# A nanobody against the helical face of a phage gp6-like connector protein

The chemical problem at this site was one of mixed character. The target, a phage gp6-like head-tail connector protein from Carnobacteriaceae, presented helices on which a run of aspartates and glutamates lay beside tyrosines and aliphatic side chains. A binder had to cover nonpolar surface while accommodating carboxylates, which are costly to strip of water.

Target sequence: MNTNDLIAELLPKVKRHLRITWEYQDDEVKDMVEEGMAYFESIAGPCDFEQGLALTLLKDYCRYYWNGSVSFFEENYRHMLLNLQITNAKKRVER

Starting nanobody: QVQLQESGGGLVQPGGSLRLSCSASGSTFNIYGMGWYRQALGKQRELVANIKLSGRAKYIDSVKGRFTISRDNAKNMVYLQMNSLKPEDTAVYFCNARAFGSGLGYQRLDYWGQGTQVTVSS

Here is the predicted structure of the unmutated complex.
């Protein structure tokens, strides 16, 4: 699945999480989702954003970002971010 | 550390075209977006266009339909094709890259090239 297809699949999930019911900001939400995916991959390597921990973190990151609080995200999610790093490292070793 | 190098600026008549190029080198793996800004004499630097890793691009209204931003991720290059140039497009054009810092700690970093002059005059 290419990045644009993944963003399109994630868009409704993130909008639901943020309680966004309108469409005129979809480009802004897509930008946020794409930046969020890049953020998590910069700290934890390749991620599976279709499910699991990476999806959960992405949705919560987007909520913080949308509400202007993203600078507090790492402080509040430190343990989950470490778990993401560990999980992704295990996947790389297992093939 | 990212280093950016612009090229392609010059003097052109109204209605003419220029293609700007920007190469990125160094630690480019954390770049999440690239773009072009411009600064006219006596004015603040303003966004012209940006492009995401996915290829999604955005433009300010005054350049829509005339300018096209593109990138080659394999070569770490970004381009700005400028058509139908107007005197008000005269400015120094800067390449920009945005990256996250490595490791934990939310940090967004901006890298800038030295700029390339575009002059549109009759």
């Amino acid at each position: 699945m290419n990045t644009n297809d993944l963003i399109a699949e994630l868009l409704p999930k993130v909008k639901r999480h943020l309680r966004i019911t309108w469409e005129y900001q979809d480009d802004e939400v897509k930008d946020m989702v794409e930046e969020g995916m890049a953020y998590f991959e910069s700290i934890a390597g390749p991620c599976d954003f279709e499910q699991g921990l990476a999806l959960t973190l992405l949705k919560d990151y987007c909520r913080y970002y949308w509400n202007g609080s993203v600078s507090f995200f790492e402080e509040n999610y430190r343990h989950m971010l470490l778990n993401l790093q560990i999980t992704n490292a295990k996947k790389r070793v297992e093939r | 550390q990212v280093q950016l190098q612009e090229s392609g600026g010059g003097l052109v008549q109204p209605g003419g075209s220029l293609r700007l190029s920007c190469s990125a080198s160094g630690s480019t793996f954390n770049i999440y977006g690239m773009g072009w800004y411009r600064q006219a004499l006596g004015k603040q630097r303003e966004l012209v266009a940006n492009i995401k890793l996915s290829g999604r691009a955005k433009y300010i209204d005054s350049v829509k339909g005339r300018f096209t931003i593109s990138r080659d991720n394999a070569k770490n290059m970004v381009y700005l094709q400028m058509n139908s140039l107007k005197p008000e497009d005269t400015a120094v054009y800067f390449c920009n890259a945005r990256a996250f810092g490595s490791g934990l700690g939310y940090q967004r970093l901006d890298y800038w090239g030295q700029g390339t002059q575009v002059t549109v005059s009759s």

Residues are numbered sequentially along each chain, without an antibody numbering scheme. All structures and effects here came from computational prediction, and none was confirmed by experiment.

In the starting model, the nanobody's CDR2 faced the target's D31 and E34, CDR1 touched target E35, and CDR3 stretched from there across target Y39 and Y61 to L81 and L82. Each round introduced mutations into the nanobody baseline, the best design up to that point.

## The CDR3 loop and the target's acidic helix

If I had to sum up the prediction for round 1, S102→I, in a word, it would be better. The serine, in CDR3, had made no steady contact, and the isoleucine only grazed target S42. Around it, however, the backbone of binder G101 gained a hydrogen bond to S42 and binder F29 settled against target E41, although CDR2 lost some contacts. The branched side chain may have steadied the loop. This became the baseline.

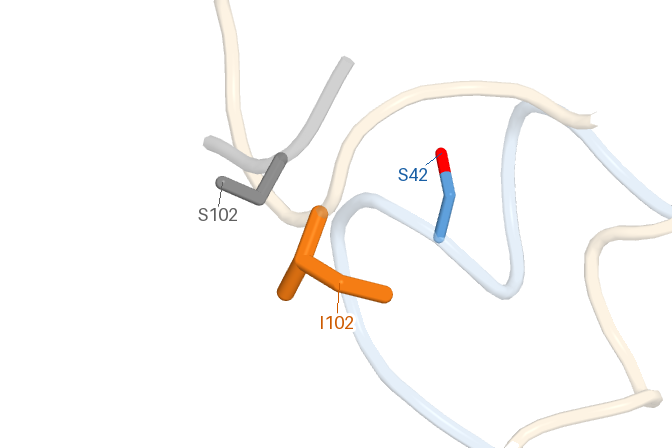
S102→I beside target S42, with the old side chain in gray, the new one in orange and the target in blue. Throughout, dashed lines are the polar contacts of just the one model drawn; the discussion ignores those that don't recur across predictions.

In round 2, the Y32→K + K52→R + L53→K + L104→Y variant showed far poorer predicted binding. It could not be placed reliably on the target. Binder Y32 had rested against target E35, K52 against D31, L53 against E34, and L104 against I43 and L81. Extra positive charge did not guarantee a fit to this acidic surface, though no single mutation could be blamed.

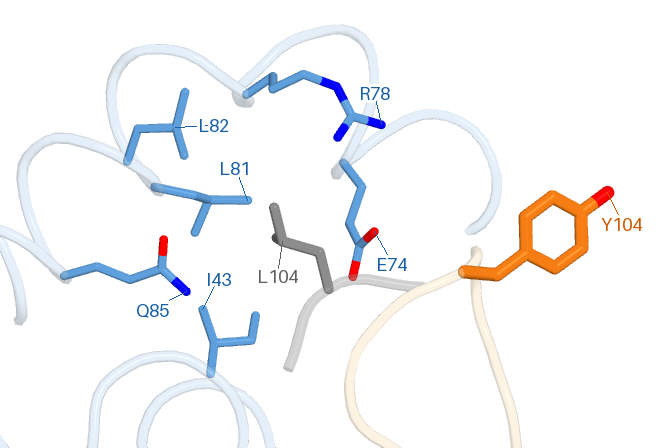
L104→Y laid onto the earlier pose, with target I43, E74, R78, L81, L82 and Q85.

Round 3 took K52→R alone, and modelled engagement of the target persisted about unchanged. The CDR2 lysine had simply lain against target D31, whereas the arginine formed a salt bridge with it and reached E34. Binder R56, meanwhile, came close to the like-charged target K30, perhaps offsetting the gain. The baseline kept its lysine.

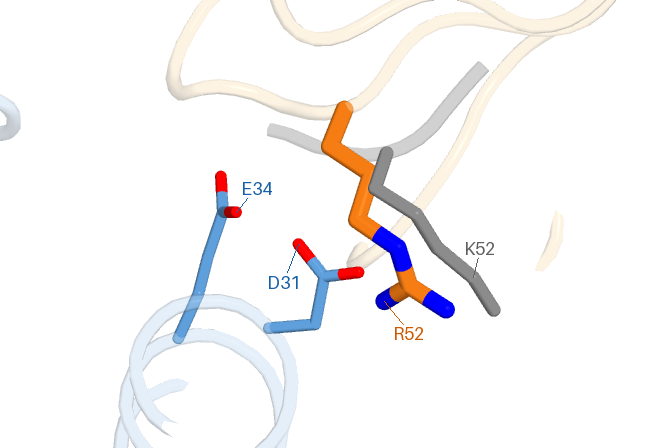
K52→R with target D31 and E34.

For round 4, F29→A + F100→H, the predicted verdict was far worse. No dependable pose emerged. Binder F29 in CDR1 had touched target E41, and F100 in CDR3 had covered A38, Y39 and part of E35. Shrinking one ring and making the other polar probably gave up too much nonpolar packing.

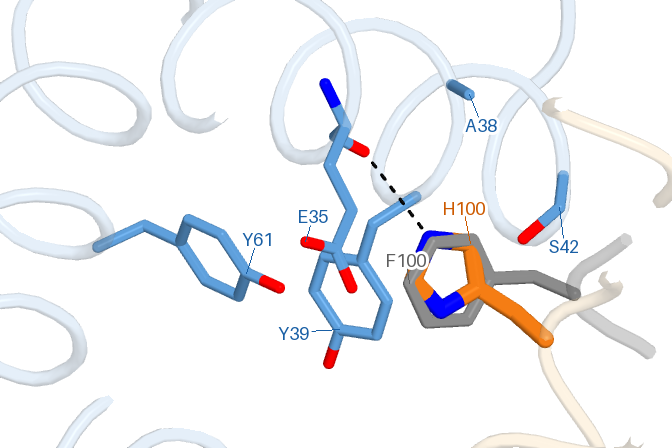
F100→H with target E35, A38, Y39, S42 and Y61.

The K52→Y + R108→T variant of round 5 showed much poorer computed binding. It too lacked a credible pose. The pair removed a positive charge beside target D31 and the CDR3 arginine that paired with target E35, plausibly leaving both acids poorly compensated.

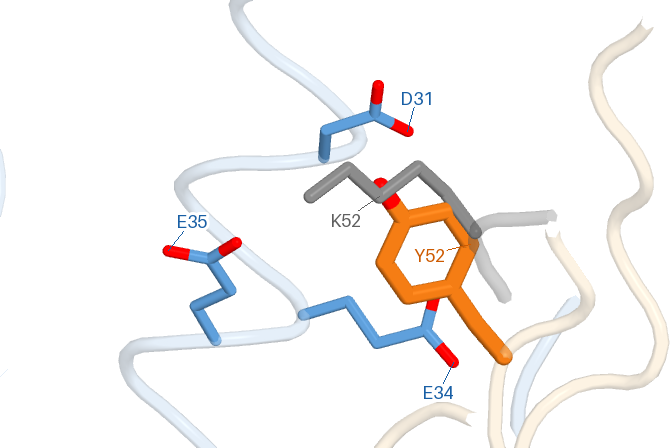
K52→Y with target D31, E34 and E35.

With G101→Y + L104→N in round 6, predicted engagement waned sharply. The nanobody shifted on the target. Glycine's backbone hydrogen bond to target S42 vanished, and the tyrosine found no lasting partner. Leucine had lain on target I43 and L81, but asparagine merely brushed E74; a small amide was presumably a poor match for those aliphatic groups.

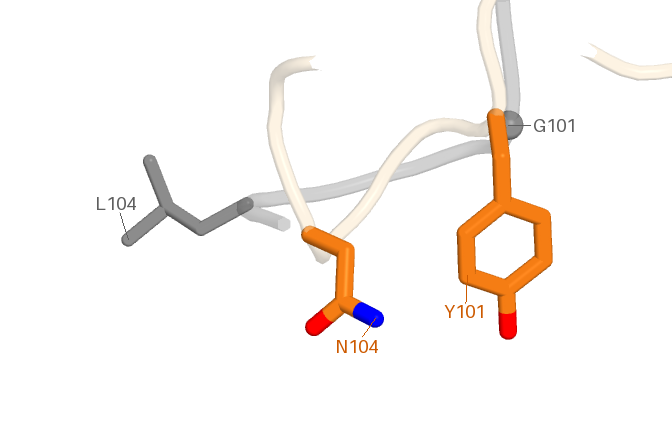
L104→N and G101→Y, with the old binder laid onto the new pose and no target residue close enough to draw.

## The loops along target D31 to S42

Round 7 paired L53→R + F100→H, and in a word the prediction was worse. The CDR2 arginine traded leucine's packing and backbone hydrogen bond at target E34 for a salt bridge with E41. Histidine kept phenylalanine's neighbors and added a hydrogen bond to the backbone of target E35. I suspect these polar gains did not repay their desolvation, but the two mutations could not be separated.

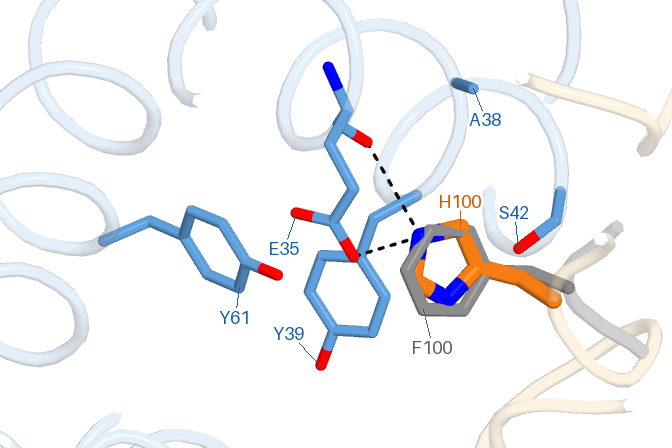
F100→H beside target E35, A38, Y39, S42 and Y61.

In round 8, the I31→L + Y32→V + R56→I + G105→P variant showed far poorer predicted binding. Its placement was uncertain. Binder I31 had only skimmed target A38, but Y32 had packed on E35, R56 had paired with D31, and the G105 backbone had hydrogen-bonded to E74. Isoleucine cannot form a salt bridge and proline has no amide hydrogen to donate, so there were several plausible causes.

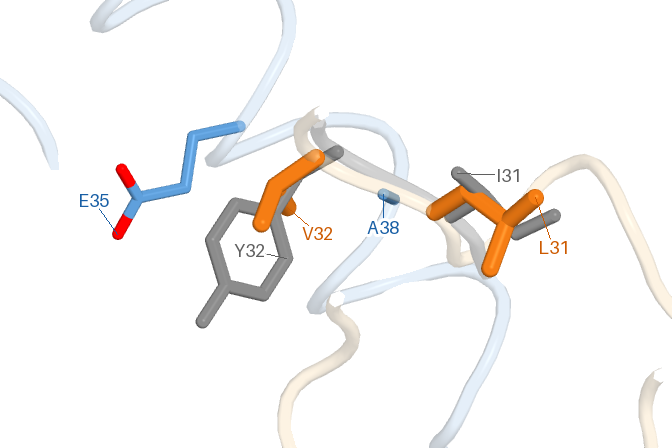
Y32→V and I31→L laid onto the earlier pose, with target E35 and A38.

Computed engagement by the L53→K variant of round 9 stayed about the same. Lysine retained the backbone hydrogen bond to target E34, lost leucine's packing there and formed no salt bridge. The main chain appeared to matter more than the side chain at this position, and the mutation was not kept.

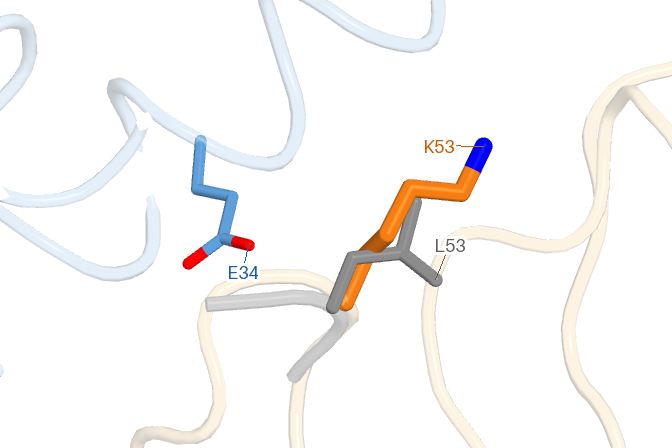
L53→K near target E34, with the old binder laid onto the new pose.

## The patch around target L81 and its neighbors

My one word for the prediction in round 10, N30→I + K52→R + L104→F, would be better. Leucine at binder position 104 had touched target I43 and L81; phenylalanine also reached E74, R78, L82 and Q85. In CDR1, isoleucine added target A38 to asparagine's contact with S42. Binder R52 paired with target D31, and R56 gained salt bridges to D27 and E34. Since K52→R alone had been neutral, broader hydrophobic packing seemed the likelier source of the gain. All three mutations entered the baseline.

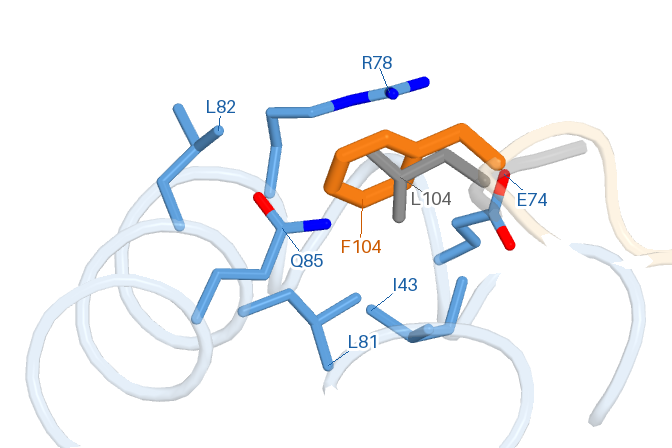
L104→F with target I43, E74, R78, L81, L82 and Q85.

The round 11 variant, Y32→F + R52→Y + I102→T + F104→L, showed poorer modelled binding. Binder F32 preserved the packing on target E35 and A38. However, Y52 lost the salt bridge to target D31, T102 scarcely reached S42 where isoleucine had packed, and L104 retreated to I43 and L81. Any of those three losses could have contributed.

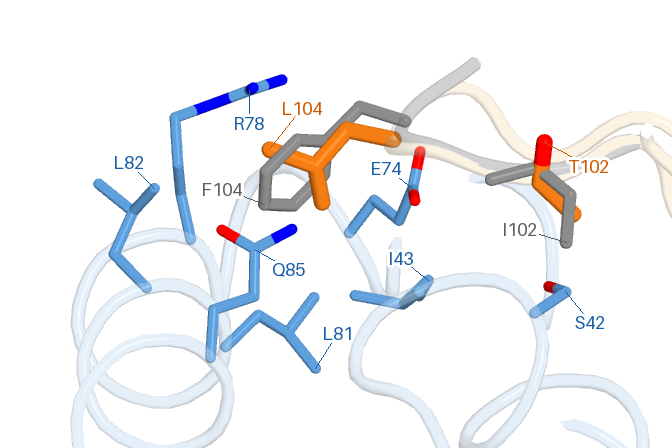
F104→L and I102→T with target S42, I43, E74, R78, L81, L82 and Q85.

Round 12 was the single reversion I102→S, and predicted engagement waned. Packing on target S42 dwindled to a glancing touch, and a new hydrogen bond from binder Y106 to target E35 did not make up the difference. Together with round 1, this showed a preference for isoleucine over serine in two backgrounds.

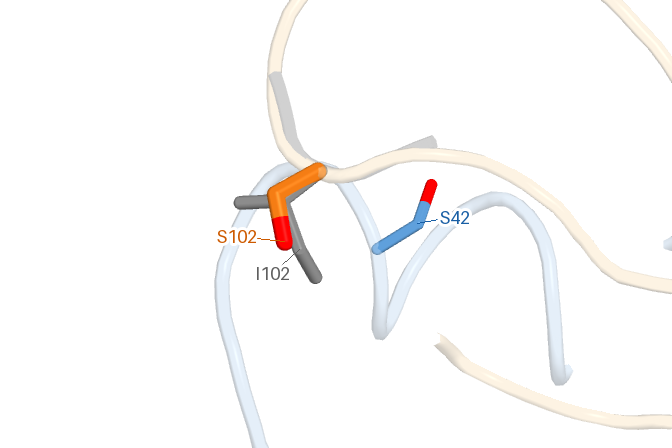
I102→S next to target S42.

## CDR2 and the surface around target Y39

Round 13, Y32→N + R52→V + R56→D + Y106→S, came out far worse in the prediction. No convincing complex formed. The binder's arginines had between them paired with target D27, D31 and E34, where an aspartate would likely be repelled. Serine could hardly replace the Y106 ring, which had packed on target Y39, Y61, V70 and E74 and hydrogen-bonded to Y61. The ring over target E35 and A38 was gone as well.

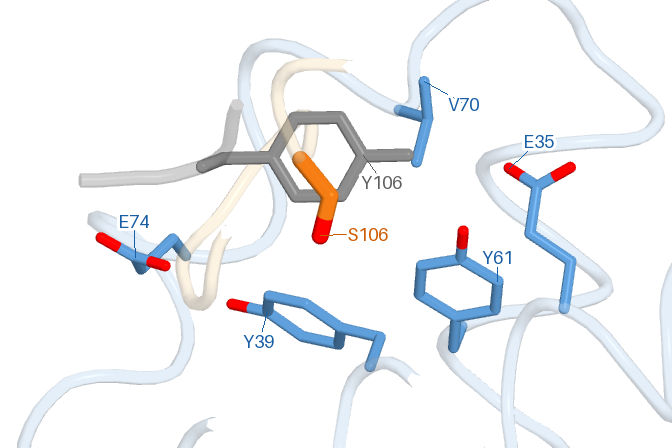
Y106→S laid onto the earlier pose, with target E35, Y39, Y61, V70 and E74.

In round 14, the G33→L + L53→T variant showed better predicted binding. The contacts did not explain it. Position 33 in CDR1 had no steady partner on the target before or after, and threonine, like leucine, only grazed target E34. An effect on the nanobody's own loop structure was possible. Both mutations were carried forward.

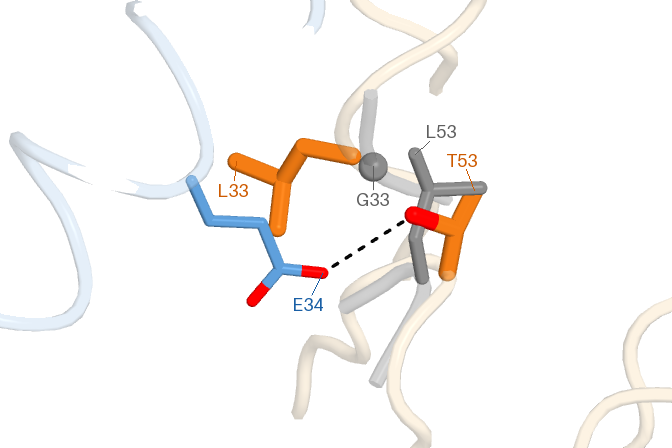
L53→T and G33→L with target E34.

Modelled engagement fell steeply with I30→Y + S54→Q + R56→H + G103→I in round 15. The pose was no longer well defined. Binder I30 had fitted against target A38, E41 and S42, the small S54 had hydrogen-bonded to N4 and E34, and G103 had made a main-chain hydrogen bond with S42. Larger residues may have crowded these close approaches, while the mostly neutral histidine was unlikely to sustain R56's salt bridges.

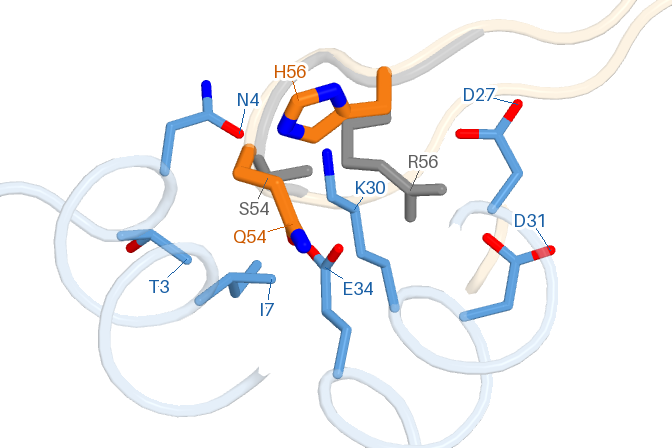
R56→H and S54→Q laid onto the earlier pose, with target T3, N4, I7, D27, K30, D31 and E34.

For round 16, Y32→F + R52→H + F100→G + Y106→H, the computed verdict was far worse. Again the placement was unreliable. Binder F100 and Y106 had both packed on target Y39; one ring was now deleted and the other smaller and more polar. R52's salt bridge to target D31 was probably forfeited too. The conservative change at position 32 could not be judged in such company.

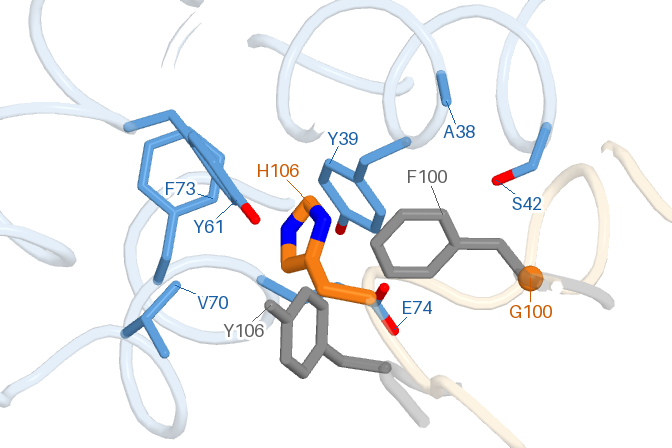
Y106→H and F100→G laid onto the earlier pose, with target A38, Y39, S42, Y61, V70, F73 and E74.

## CDR1 and the edges of the interface

The F29→V + A57→T variant of round 17 showed essentially unchanged predicted binding. Neither binder position held a steady contact before or after, F29 having left target E41 in round 10. Hydrogen bonds from the binder's S54 backbone to target E34 and from R108 to target Y65 disappeared at no evident cost. The baseline stood.

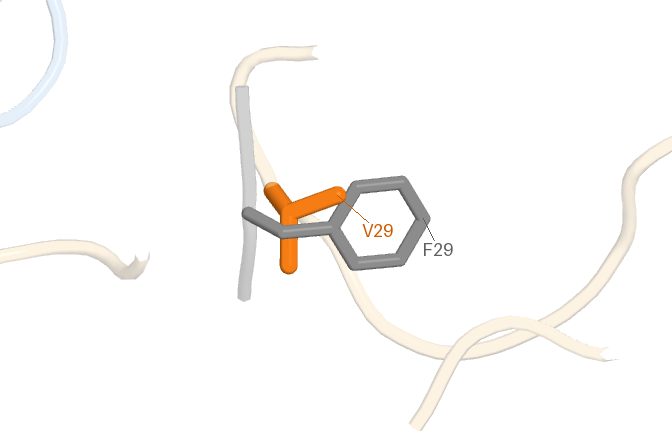
F29→V, with no target residue close enough to draw.

With Y32→E + G103→W in round 18, computed engagement waned greatly. Glutamate still lay against target E35 and A38, but that put an acid beside an acid. Tryptophan lost glycine's main-chain hydrogen bond with target S42 and gained no stable contact, while binder Y106 lost its hydrogen bond to target Y61. Repulsion, a distorted CDR3 or both could have been responsible.

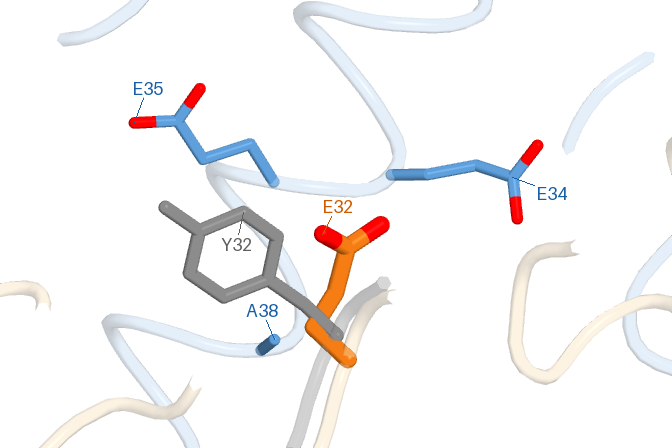
Y32→E with target E34, E35 and A38.

Summed up in a word, the prediction for round 19, F29→V + Y32→F + G101→P + D110→N, was better. The contacts hardly moved: F32 covered target E35 and A38 as tyrosine had, P101 skimmed S42 as glycine had, and binder positions 29 and 110 had no steady partners. R108 lost its hydrogen bond to target Y65. Proline may have stiffened CDR3, and removing an aspartate may have suited the acidic target, but neither idea was tested alone. All four mutations were kept.

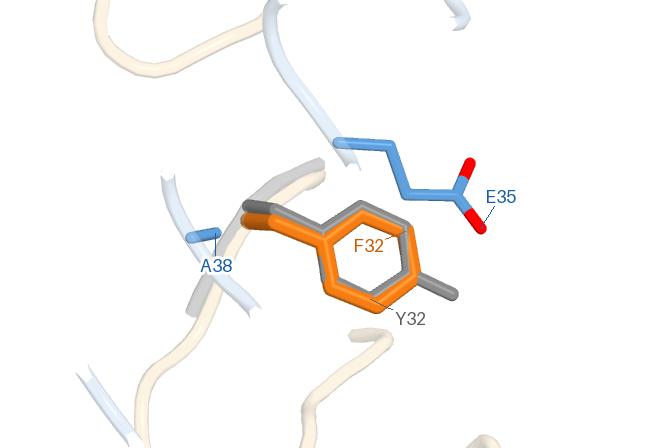
Y32→F with target E35 and A38.

## The complex as a whole

The round 19 design was the best overall, with a confidently modelled interface and far better predicted binding than the start. It carried F29→V + N30→I + Y32→F + G33→L + K52→R + L53→T + G101→P + S102→I + L104→F + D110→N.

Final nanobody: QVQLQESGGGLVQPGGSLRLSCSASGSTVIIFLMGWYRQALGKQRELVANIRTSGRAKYIDSVKGRFTISRDNAKNMVYLQMNSLKPEDTAVYFCNARAFPIGFGYQRLNYWGQGTQVTVSS

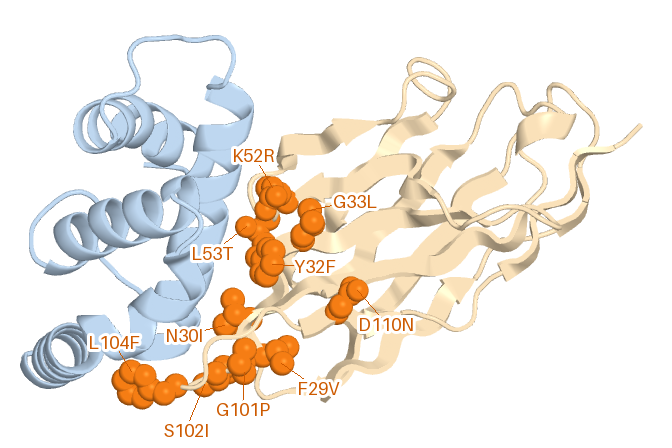
The whole final complex, with the target in pale blue, the binder in pale orange and side chains that differ from the start as orange spheres.

## What this target asked of a binder

The predictions favored positive charge where it could pair directly with the target's acids: binder R52, R56 and K58 over target D27, D31 and E34, and R108 at E35. The small S54 supplied hydrogen bonds to target N4 and E34. Additional charge at binder position 53 brought no predicted benefit.

Elsewhere they favored nonpolar cover. Aromatic rings at binder positions 32, 100 and 106 spanned target E35, A38, Y39 and Y61, and F104 spread over the patch around I43, L81 and L82. Isoleucines at binder positions 30 and 102 suited the region near target S42, while glycines at 103 and 105 allowed backbone hydrogen bonds to S42 and E74.

The predictions argued against acids at binder positions 32 and 56, loss of the paired positive charges, small or polar replacements for the rings, and substitutions at those two glycines. Most of these warnings came from combined mutations, so they were firmer as a pattern than for any one residue.